# Antibody Fv designs against a DUF1579 domain-containing protein

Target, a DUF1579 domain-containing protein: MTPPDKVAPDPIQTPPGPAEQPANPAAMDAIGVPAKVWAVRIAGGWEADGKRGFSRVIGTFEGDAQRLTVQWLAEPDGRVVGSKVLEDEEAAKLTFGDMRAEPEDRGGVTVFLDTLPDADGIRDTWVLIIGGPGEARFGPAMN

Starting Fv, with VH and VL each numbered sequentially: VH: EVQLQQSGAELVKAGASVKLSCPASGLDFTELFMHWVKQRPEQGLEWIGRIDPEFGFQKFDPKFQGKATITADTSSNTAYLQLSSLTSEDTAVYYCARPATRGKAYWGQGTTLTVSS VL: DIQMTQSSSSFSVSLGDRVTITCKATEDVSYYLAWYQQKPGSAPRLLISGASELATGVPSRFSGSGSGKDYTLSITSLQTEDVATYYCQQSYTYRLTFGGGTKLEIK

This is the structural model for those sequences.
């Protein structure tokens, strides 16, 4: 009988390099997307001041409510160069579903935001217009 | 009380241009789109296009590309429709219209444009 | 582009009737459908948005229904003030399109 007291060698303790980032502990899933994110949609391209990139819309749950955020990412590294949380008292009462993006004729993109029926079975139509970094607005479509 | 108080009737010669105005009051002018709609005599409604007054984004029905320009002046809370190279087909009533939340929409009273030869 | 068709250009109706006006789209518009009322000399008035949402101040005798490509406006007890032309309009795409209109006329 051998009670092998195997002494594991101490791993070499070196600080991680500046490029190493720990995974986000709150996103303990296989792909690293926080569970509160219910949607990510690429919206459209932008070009300003000799730079270019793309915009995206991110839907998150904040408790029982939904929040929409627009981010502008720069090429080539995908660095976020702008972020805008969309706020509207009437929109806060809605539950959003699918998003459909359509380019604007003079630059920018319009995102049509589908709503789920409310308690009375009513659906509103909302749009999000996105331009260059920082340029976004949110409101009802014509109908 | 929201009001879209469109400019008065216009009589304009063919080949010229015209600029119709839609001053708005009782609302946050930059919050929502402003739309323009055409209605020829005894006929239906045609959407021309719309503008986002805050950022100036415009969208047009392809039929009106090159014919119509839509602008907005946030200092006077006024939207404009400019029509170029006028023909008799442009004789119509032109409405500005604005959506609102919870199933509301506001329409101007309309501006009658008559294009003479 | 999405074309909107109202199959009847006019209806002859009597006061108190239940009136049903139909609207068909060439493509699925997923409830992005509005109904407008227009009387001679006046701007259109929004009646219904989102296929079924009654606009502010519209009497409850008006209702909207439908899905996909097929939508209906109903008036359950026609009043004299309901004599008008009715238009459907889709907002599923940026290019808004209207139906040709349906005019109600008293018999």
């Amino acid at each position: 009988m051998t009670p092998p007291d195997k002494v594991a060698p101490d791993p070499i303790q070196t600080p991680p390099g500046p490029a190493e980032q720990p995974a986000n502990p709150a996103a303990m899933d296989a792909i690293g997307v926080p569970a509160k994110v219910w949607a990510v949609r690429i919206a459209g391209g932008w070009e300003a001041d000799g730079k270019r990139g793309f915009s995206r819309v991110i839907g998150t749950f904040e408790g029982d409510a939904q929040r929409l955020t627009v981010q502008w990412l720069a090429e080539p590294d995908g660095r976020v160069v702008g972020s805008k949380v969309l706020e509207d008292e009437e929109a806060a009462k809605l539950t959003f579903g699918d998003m459909r993006a359509e380019p604007e004729d003079r630059g920018g993109v319009t995102v049509f935001l589908d709503t789920l029926p409310d308690a009375d079975g009513i659906r509103d139509t909302w749009v999000l217009i996105i331009g260059g970094p920082g340029e976004a607005r949110f409101g009802p479509a014509m109908n | 009380e929201v009001q879209l108080q469109q400019s008065g009737a216009e009589l304009v010669k063919a080949g010229a241009s015209v600029k119709l105005s839609c001053p708005a009051s009782g609302l946050d002018f930059t919050e929502l789109f402003m739309h323009w709609v055409k209605q020829r005599p005894e006929q239906g409604l045609e959407w021309i296009g719309r503008i986002d007054p805050e950022f100036g984004f415009q969208k047009f029905d392809p039929k009106f590309q090159g014919k119509a320009t839509i602008t907005a002046d946030t200092s006077s809370n006024t939207a404009y429709l400019q029509l170029s190279s006028l023909t008799s087909e442009d004789t119509a009533v032109y409405y500005c219209a604005r959506p609102a939340t919870r199933g509301k929409a506001y329409w101007g009273q309309g501006t009658t444009l008559t294009v003479s030869s | 582009d999405i074309q909107m068709t109202q199959s009847s250009s006019s209806f002859s109706v009597s006061l108190g009737d239940r009136v049903t006006i139909t609207c068909k789209a060439t493509e699925d518009v997923s409830y992005y459908l509005a109904w407008y009322q227009q009387k001679p000399g006046s701007a259109p008035r929004l009646l219904i948005s989102g296929a079924s949402e009654l606009a502010t101040g519209v009497p409850s005798r008006f209702s909207g229904s439908g899905s996909g490509k097929d939508y209906t406006l109903s008036i359950t007890s026609l009043q004299t003030e309901d004599v008008a032309t009715y238009y459907c309009q889709q907002s599923y795409t940026y290019r808004l399109t209207f139906g040709g209109g349906t005019k109600l006329e008293i018999k």

All structures and binding outcomes below were predicted by computation, and none was measured.

## 1. VH P99G

The first design made the change P99G in CDR-H3, where VH Pro99 rested against target Ala141 and Met142. It was flagged as probably binding far more loosely than the reference, the starting Fv, and was dropped. No reliable bound structure emerged. Glycine may have cost both the ring's packing and its restraint on the loop.

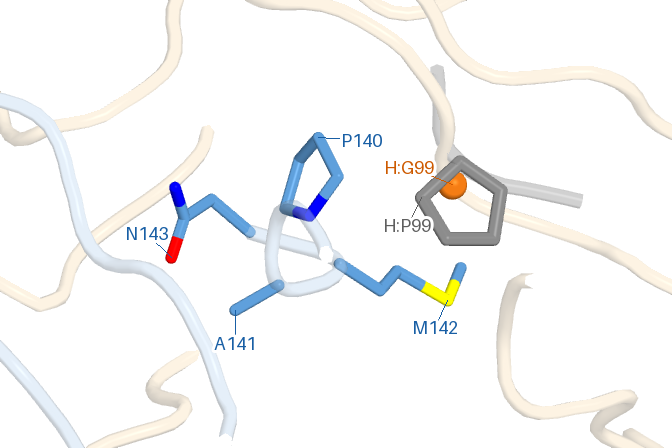
VH P99G, with the old side chain in gray, the new residue in orange and target Pro140 to Asn143 in blue. These views use one predicted model apiece and draw its polar contacts as dashes; only those that persist from model to model count as bonds in the text.

## 2. VH E31D and VL S30G

VH Glu31 hydrogen-bonded through its backbone to target Arg137 and lay near the like-charged target Asp88, while VL Ser30 grazed target Arg123. With E31D and S30G, predicted binding suffered, and neither was kept.

VH Asp31 retained the backbone bond and no longer crowded target Asp88, but VL Gly30 had no steady contact and VH Asp52 came off target Ile129. The lost packing may have outweighed any relief from repulsion.

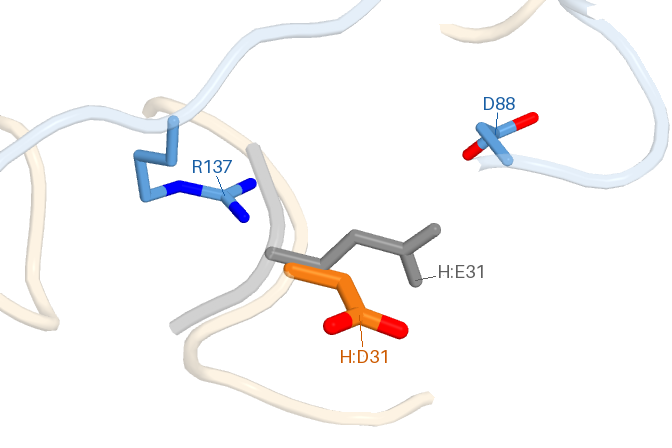
VH E31D beside target Asp88 and Arg137.

## 3. VH F57K, VL S91L and VL Y92D

VH Phe57 in CDR-H2 lay across target Glu104, Gly107, Gly108 and Ile129 to Gly131. In CDR-L3, VL Ser91 hydrogen-bonded to target Asn143, and VL Tyr92 held target Arg100 through packing and a backbone bond. The predicted interface with all three changes was likely far worse than that of the reference, which stayed.

The Fv could not be placed with confidence. Losing the broad aromatic contact was one plausible cause, though the VL changes may have contributed.

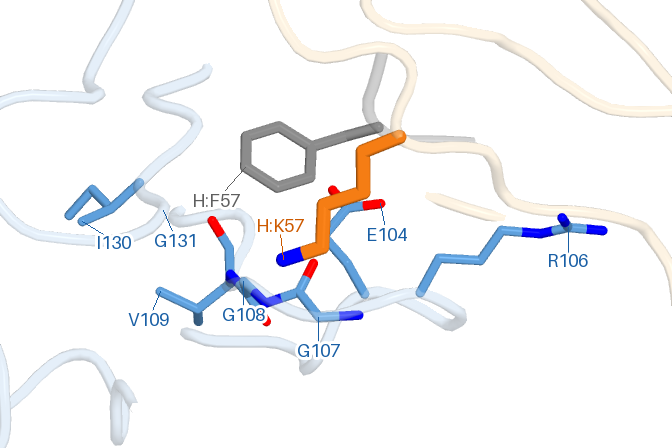
VH F57K laid onto the reference pose, near target Glu104, Gly107, Gly108, Ile130 and Gly131.

## 4. VH F55I, VL Y31E and VL E53L

VH Phe55 covered target Glu135 to Arg137, VL Tyr31 leaned on target Arg123, and VL Glu53 touched target Ile122 near the like-charged Asp124. The variant's predicted binding was judged far worse than the reference's, and it was discarded. It had no dependable pose to inspect. Removing two aromatic contacts at once may have been too costly.

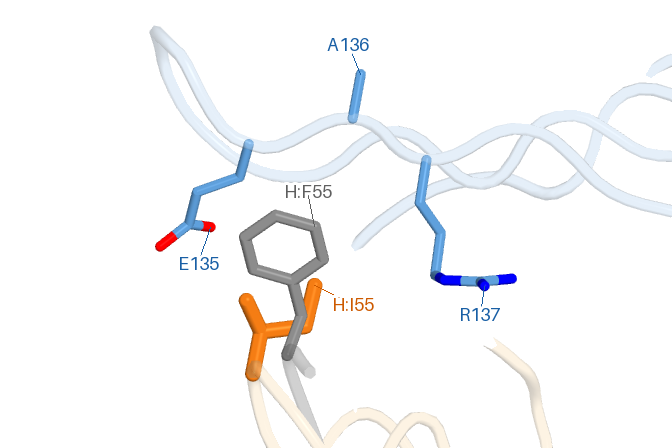
VH F55I laid onto the reference pose, with target Glu135, Ala136 and Arg137.

## 5. VH F55M and VL A34Q

This design replaced VH Phe55, on target Glu135 to Arg137, and VL Ala34, which only brushed target Asn143. The prediction was for greatly weakened binding relative to the reference, so both changes were dropped.

The new contacts could not be established. Flexible methionine may have been a poor substitute for a flat ring, or glutamine may have crowded the target's C-terminus.

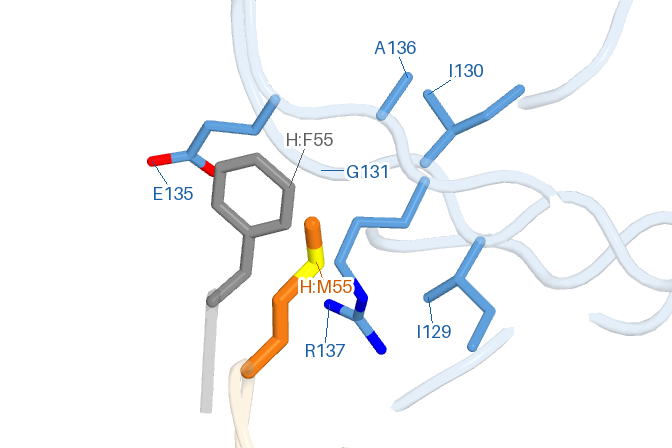
VH F55M with target Ile129 to Gly131 and Glu135 to Arg137.

## 6. VL Y31E

Y31E alone replaced the CDR-L1 tyrosine that lay against target Arg123. Modelling suggested it may render the Fv far less potent at binding than the reference, and it was not kept.

No trustworthy pose resulted. Glutamate might seem a natural partner for arginine, but in this background the ring's packing apparently mattered more than an opposite charge.

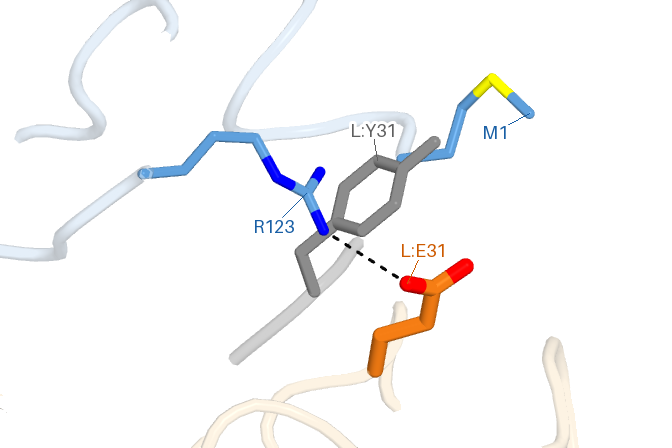
VL Y31E with target Met1 and Arg123.

## 7. VH P99V

P99V put valine where VH Pro99 met target Ala141 and Met142. The design was flagged as probably much looser in binding than the reference and was set aside. Its bound structure was uncertain. Since a nonpolar side chain of similar size fared poorly, as glycine had, the exact fit against the target's tail probably mattered more than hydrophobicity.

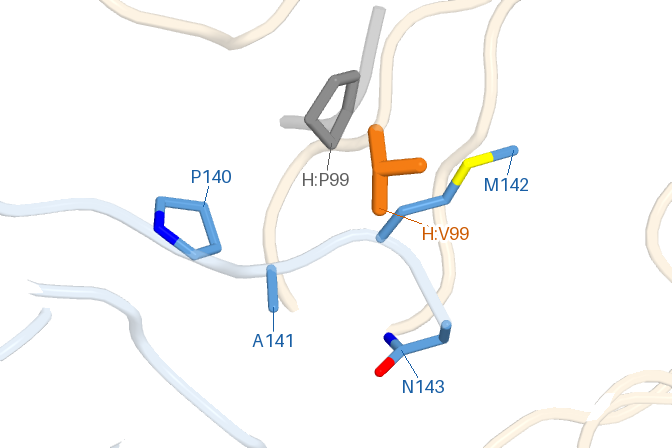
VH P99V beside target Pro140 to Asn143.

## 8. VH F33Y, VH A97L and VL Y92P

VH Phe33 sat on target Val127 and Ile129, VH Ala97 grazed target Met142, and VL Tyr92 engaged target Arg100. With these three changes, computed binding suffered, and the reference stood.

VH Tyr33 hydrogen-bonded to target Thr110 and kept Ile129 but lost Val127, while VH Leu97 made no steady contact. VL Pro92 let go of target Arg100. VH His35 also left target Met142, and VH Phe55 left target Arg137. One new hydrogen bond apparently could not repay these losses.

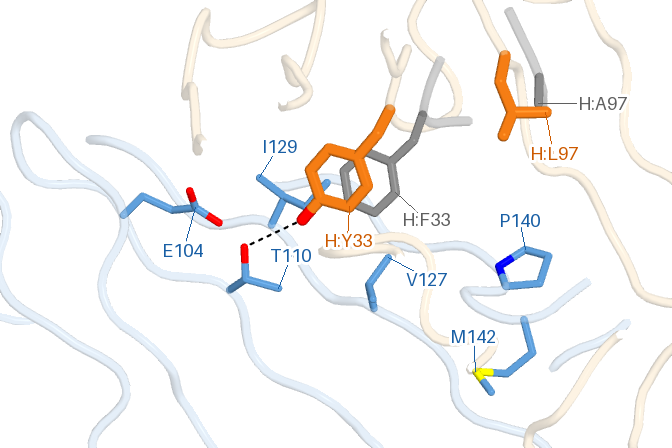
VH F33Y and A97L near target Thr110, Val127, Ile129 and Met142.

## 9. VH T101Y, VL Y32H and VL E53N

VH Thr101 touched target Trp126 and Pro140. VL Tyr32 hydrogen-bonded to target Asp114 and rested on Thr125, while VL Glu53 met target Ile122 near Asp124. The predicted interface was likely better than that of the reference, and this design took its place.

VH Tyr101 offered a larger surface to the same two target rings, and VL His32 hydrogen-bonded to both target Asp114 and Thr125. VL Asn53 kept its packing, shed the repelling charge and bonded to the backbone of target Arg123. Any of these could have helped, as none was tested alone.

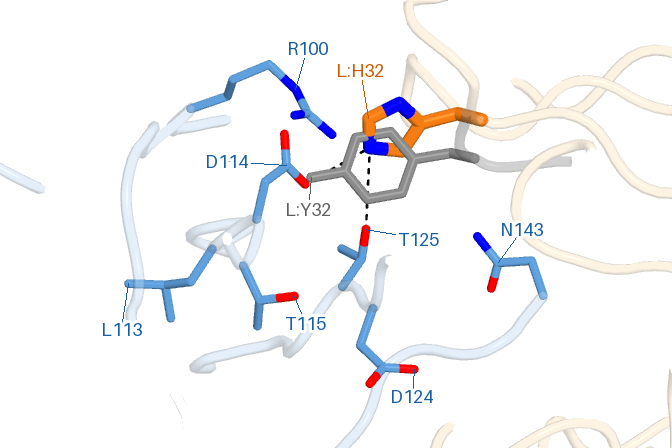
VL Y32H with nearby target residues including Asp114 and Thr125.

## 10. VH F33Q and VL N53L

VH Phe33 covered target Val127 and Ile129, and VL Asn53 contacted target Ile122 and the Arg123 backbone. Together, F33Q and N53L were predicted to leave the Fv about as potent at binding as the reference, and were not adopted.

Both new side chains made only glancing contact. However, VH Phe55 gained packing on target Ile129 and VH Phe57 on target Arg106, which may have compensated.

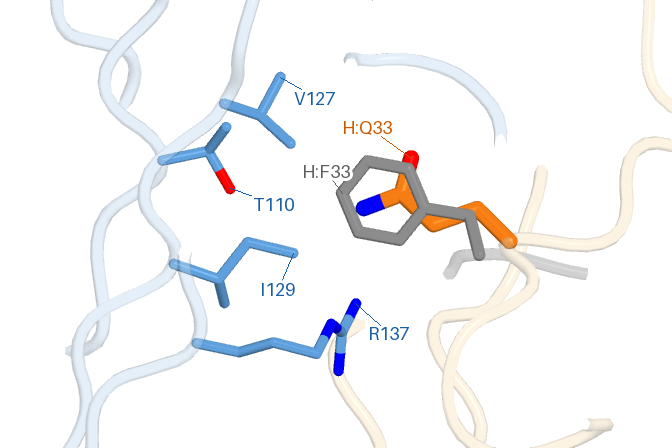
VH F33Q with target Thr110, Val127, Ile129 and Arg137.

## 11. VH F57I, VH Y101W and VL Y31F

VH Phe57 spanned target Glu104, Gly108 and Ile129 to Gly131. VH Tyr101 lay on target Trp126 and Pro140, and VL Tyr31 on target Arg123. The design was flagged as probably looser than the reference in the model and was dropped.

VH Trp101 added contacts with target Glu90 and Asp124, and VL Phe31 preserved its packing. VH Ile57, however, reached only target Glu104, and VL Tyr94 lost its backbone bond to target Glu102. The shrunken CDR-H2 contact was a likely contributor.

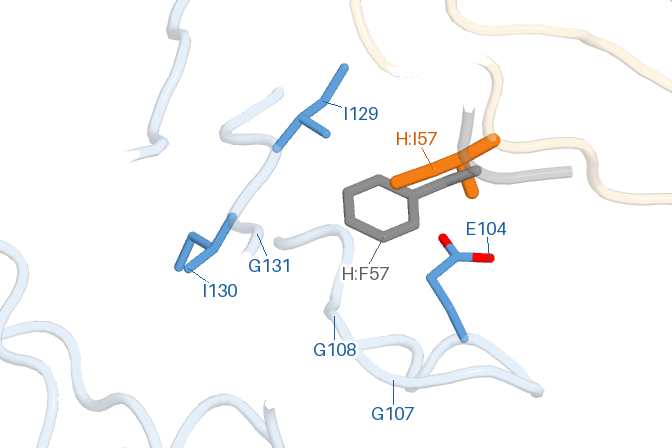
VH F57I with target Glu104, Gly107, Gly108 and Ile129 to Gly131.

## 12. VH Q58K, VH P99E and VL Y31E

VH Gln58 brushed target Glu104 and Asp105, VH Pro99 rested on target Met142, and VL Tyr31 on target Arg123. With all three changes, predicted binding was essentially unaffected, and the reference was retained.

VH Glu99 packed against target Ala141 and bonded to the backbone of target Met142, as did VH Ala100. VH Arg102 gained a salt bridge to target Asp118, while VH Lys58 and VL Glu31 hardly touched the target. The new bonds, or the changes inherited from design 9, may explain why previously costly positions tolerated replacement.

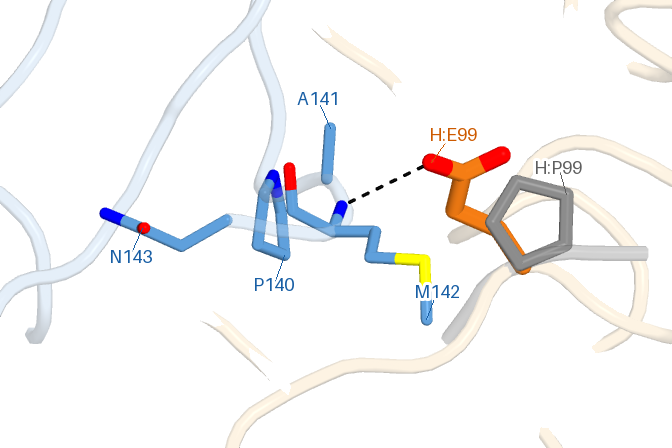
VH P99E beside target Pro140 to Asn143.

## 13. VL T93G

T93G removed a CDR-L3 side chain that only skimmed target Glu102. The modelled interface was likely equal to that of the reference, and the change was not carried forward. VL Gly93 lightly touched target Glu102 and Phe112, and VH Arg102 again paired with target Asp118. The threonine had probably contributed little.

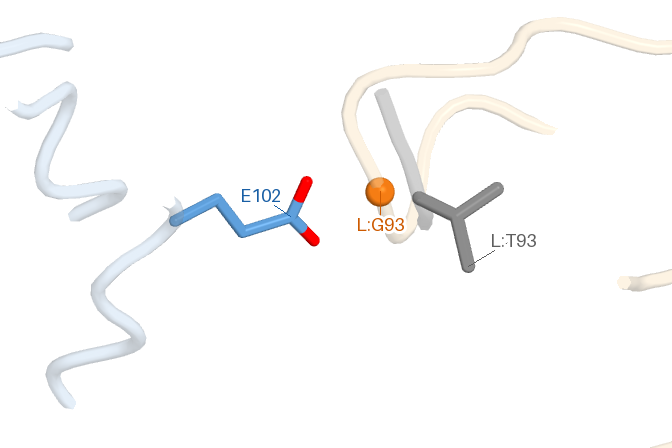
VL T93G beside target Glu102.

## 14. VH E31R

E31R reversed the charge of VH Glu31, whose backbone bonded to target Arg137. The variant's predicted binding was judged better, and it became the reference.

VH Arg31 kept that bond. Nearby packing shifted: VH Phe33 gained target Phe138 and Gly139, VH Arg50 replaced VH Asp52 on target Ile129, and VH Phe57 lost target Glu104 and Gly108. A positive charge plausibly suited target Asp88 and Glu90, although no salt bridge to either appeared in this design.

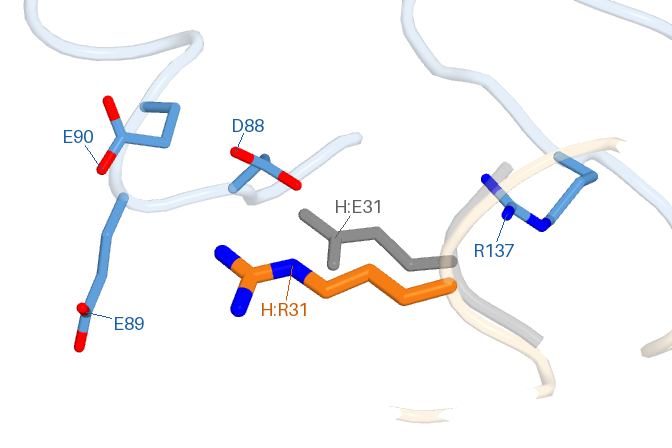
VH E31R, with the old binder laid onto the new pose, near target Asp88, Glu89, Glu90 and Arg137.

## 15. VH R50H and VH F57I

VH Arg50 and Phe57 both pressed on target Ile129, with the phenylalanine also reaching target Gly131 and Glu135. The prediction for the pair of changes was weakened binding relative to the reference, and both were dropped.

VH His50 scarcely reached target Ile129, and VH Ile57 kept only that contact. The shorter side chains probably covered this patch too thinly.

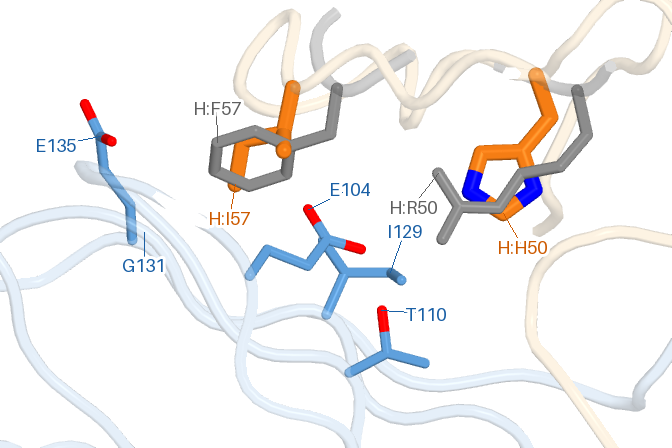
VH F57I and R50H with target Glu104, Thr110, Ile129, Gly131 and Glu135.

## 16. VH Q58T and VL Y94G

VH Gln58 had no steady target contact, and VL Tyr94 lay against target Glu102. Modelling suggested that Q58T and Y94G may render the Fv more potent at binding than the reference, and both were kept.

VL Gly94 made a backbone bond to target Glu102, and VH Thr58 brushed target Glu104 and Asp105. VH Arg31 gained a salt bridge to target Glu90 and packing on Pro140, while the packing gained in design 14 was lost. Removing the bulky ring may have let the Fv settle differently, but the two changes were not separated.

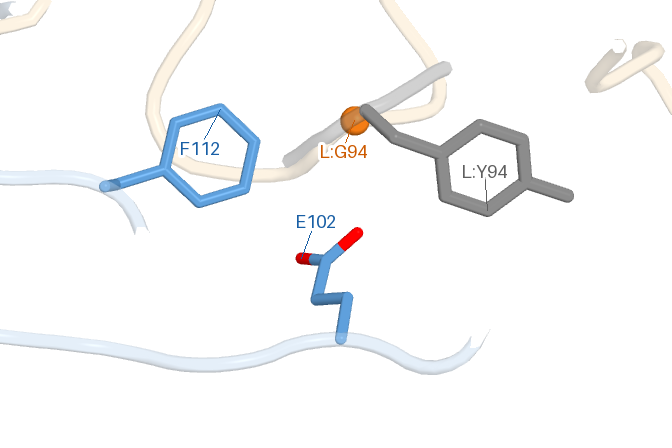
VL Y94G with target Glu102 and Phe112.

## The best design and what the predictions favored

Design 16 was the best overall, with far better predicted binding than the start and a confidently modelled interface. It carried VH E31R, Q58T and T101Y, and VL Y32H, E53N and Y94G.

Final sequence: VH: EVQLQQSGAELVKAGASVKLSCPASGLDFTRLFMHWVKQRPEQGLEWIGRIDPEFGFTKFDPKFQGKATITADTSSNTAYLQLSSLTSEDTAVYYCARPAYRGKAYWGQGTTLTVSS VL: DIQMTQSSSSFSVSLGDRVTITCKATEDVSYHLAWYQQKPGSAPRLLISGASNLATGVPSRFSGSGSGKDYTLSITSLQTEDVATYYCQQSYTGRLTFGGGTKLEIK

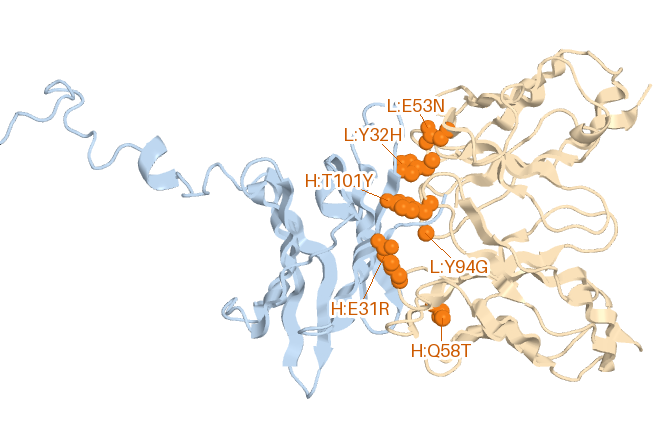
The final complex, with the target in pale blue, the Fv in pale orange and side chains that differ from the start as orange spheres.

The predictions favored aromatic rings over the target's strands: VH Phe55 and Phe57 around target Ile129, and VH Tyr101 on target Trp126 and Pro140. Acidic patches suited positive side chains, with VH Arg31 facing target Asp88 and Glu90, VH Arg50 and Lys59 facing target Glu104 and Glu102, and VH Arg102 facing target Asp118 and Asp124. Target Met142 sat among VH His35, VH Pro99, VL Ser91 and VL Leu96. In VL, polar His32 and Asn53 and small Gly94 accompanied predicted gains, although VH E31R was the only retained change tested alone.

The predictions argued against glycine or valine at VH 99 and, less directly, against an acid at VH 31 or losing the rings at VH 55 and 57. They also favored keeping a ring at VL 31, where glutamate was tolerated only alongside other changes and new contacts.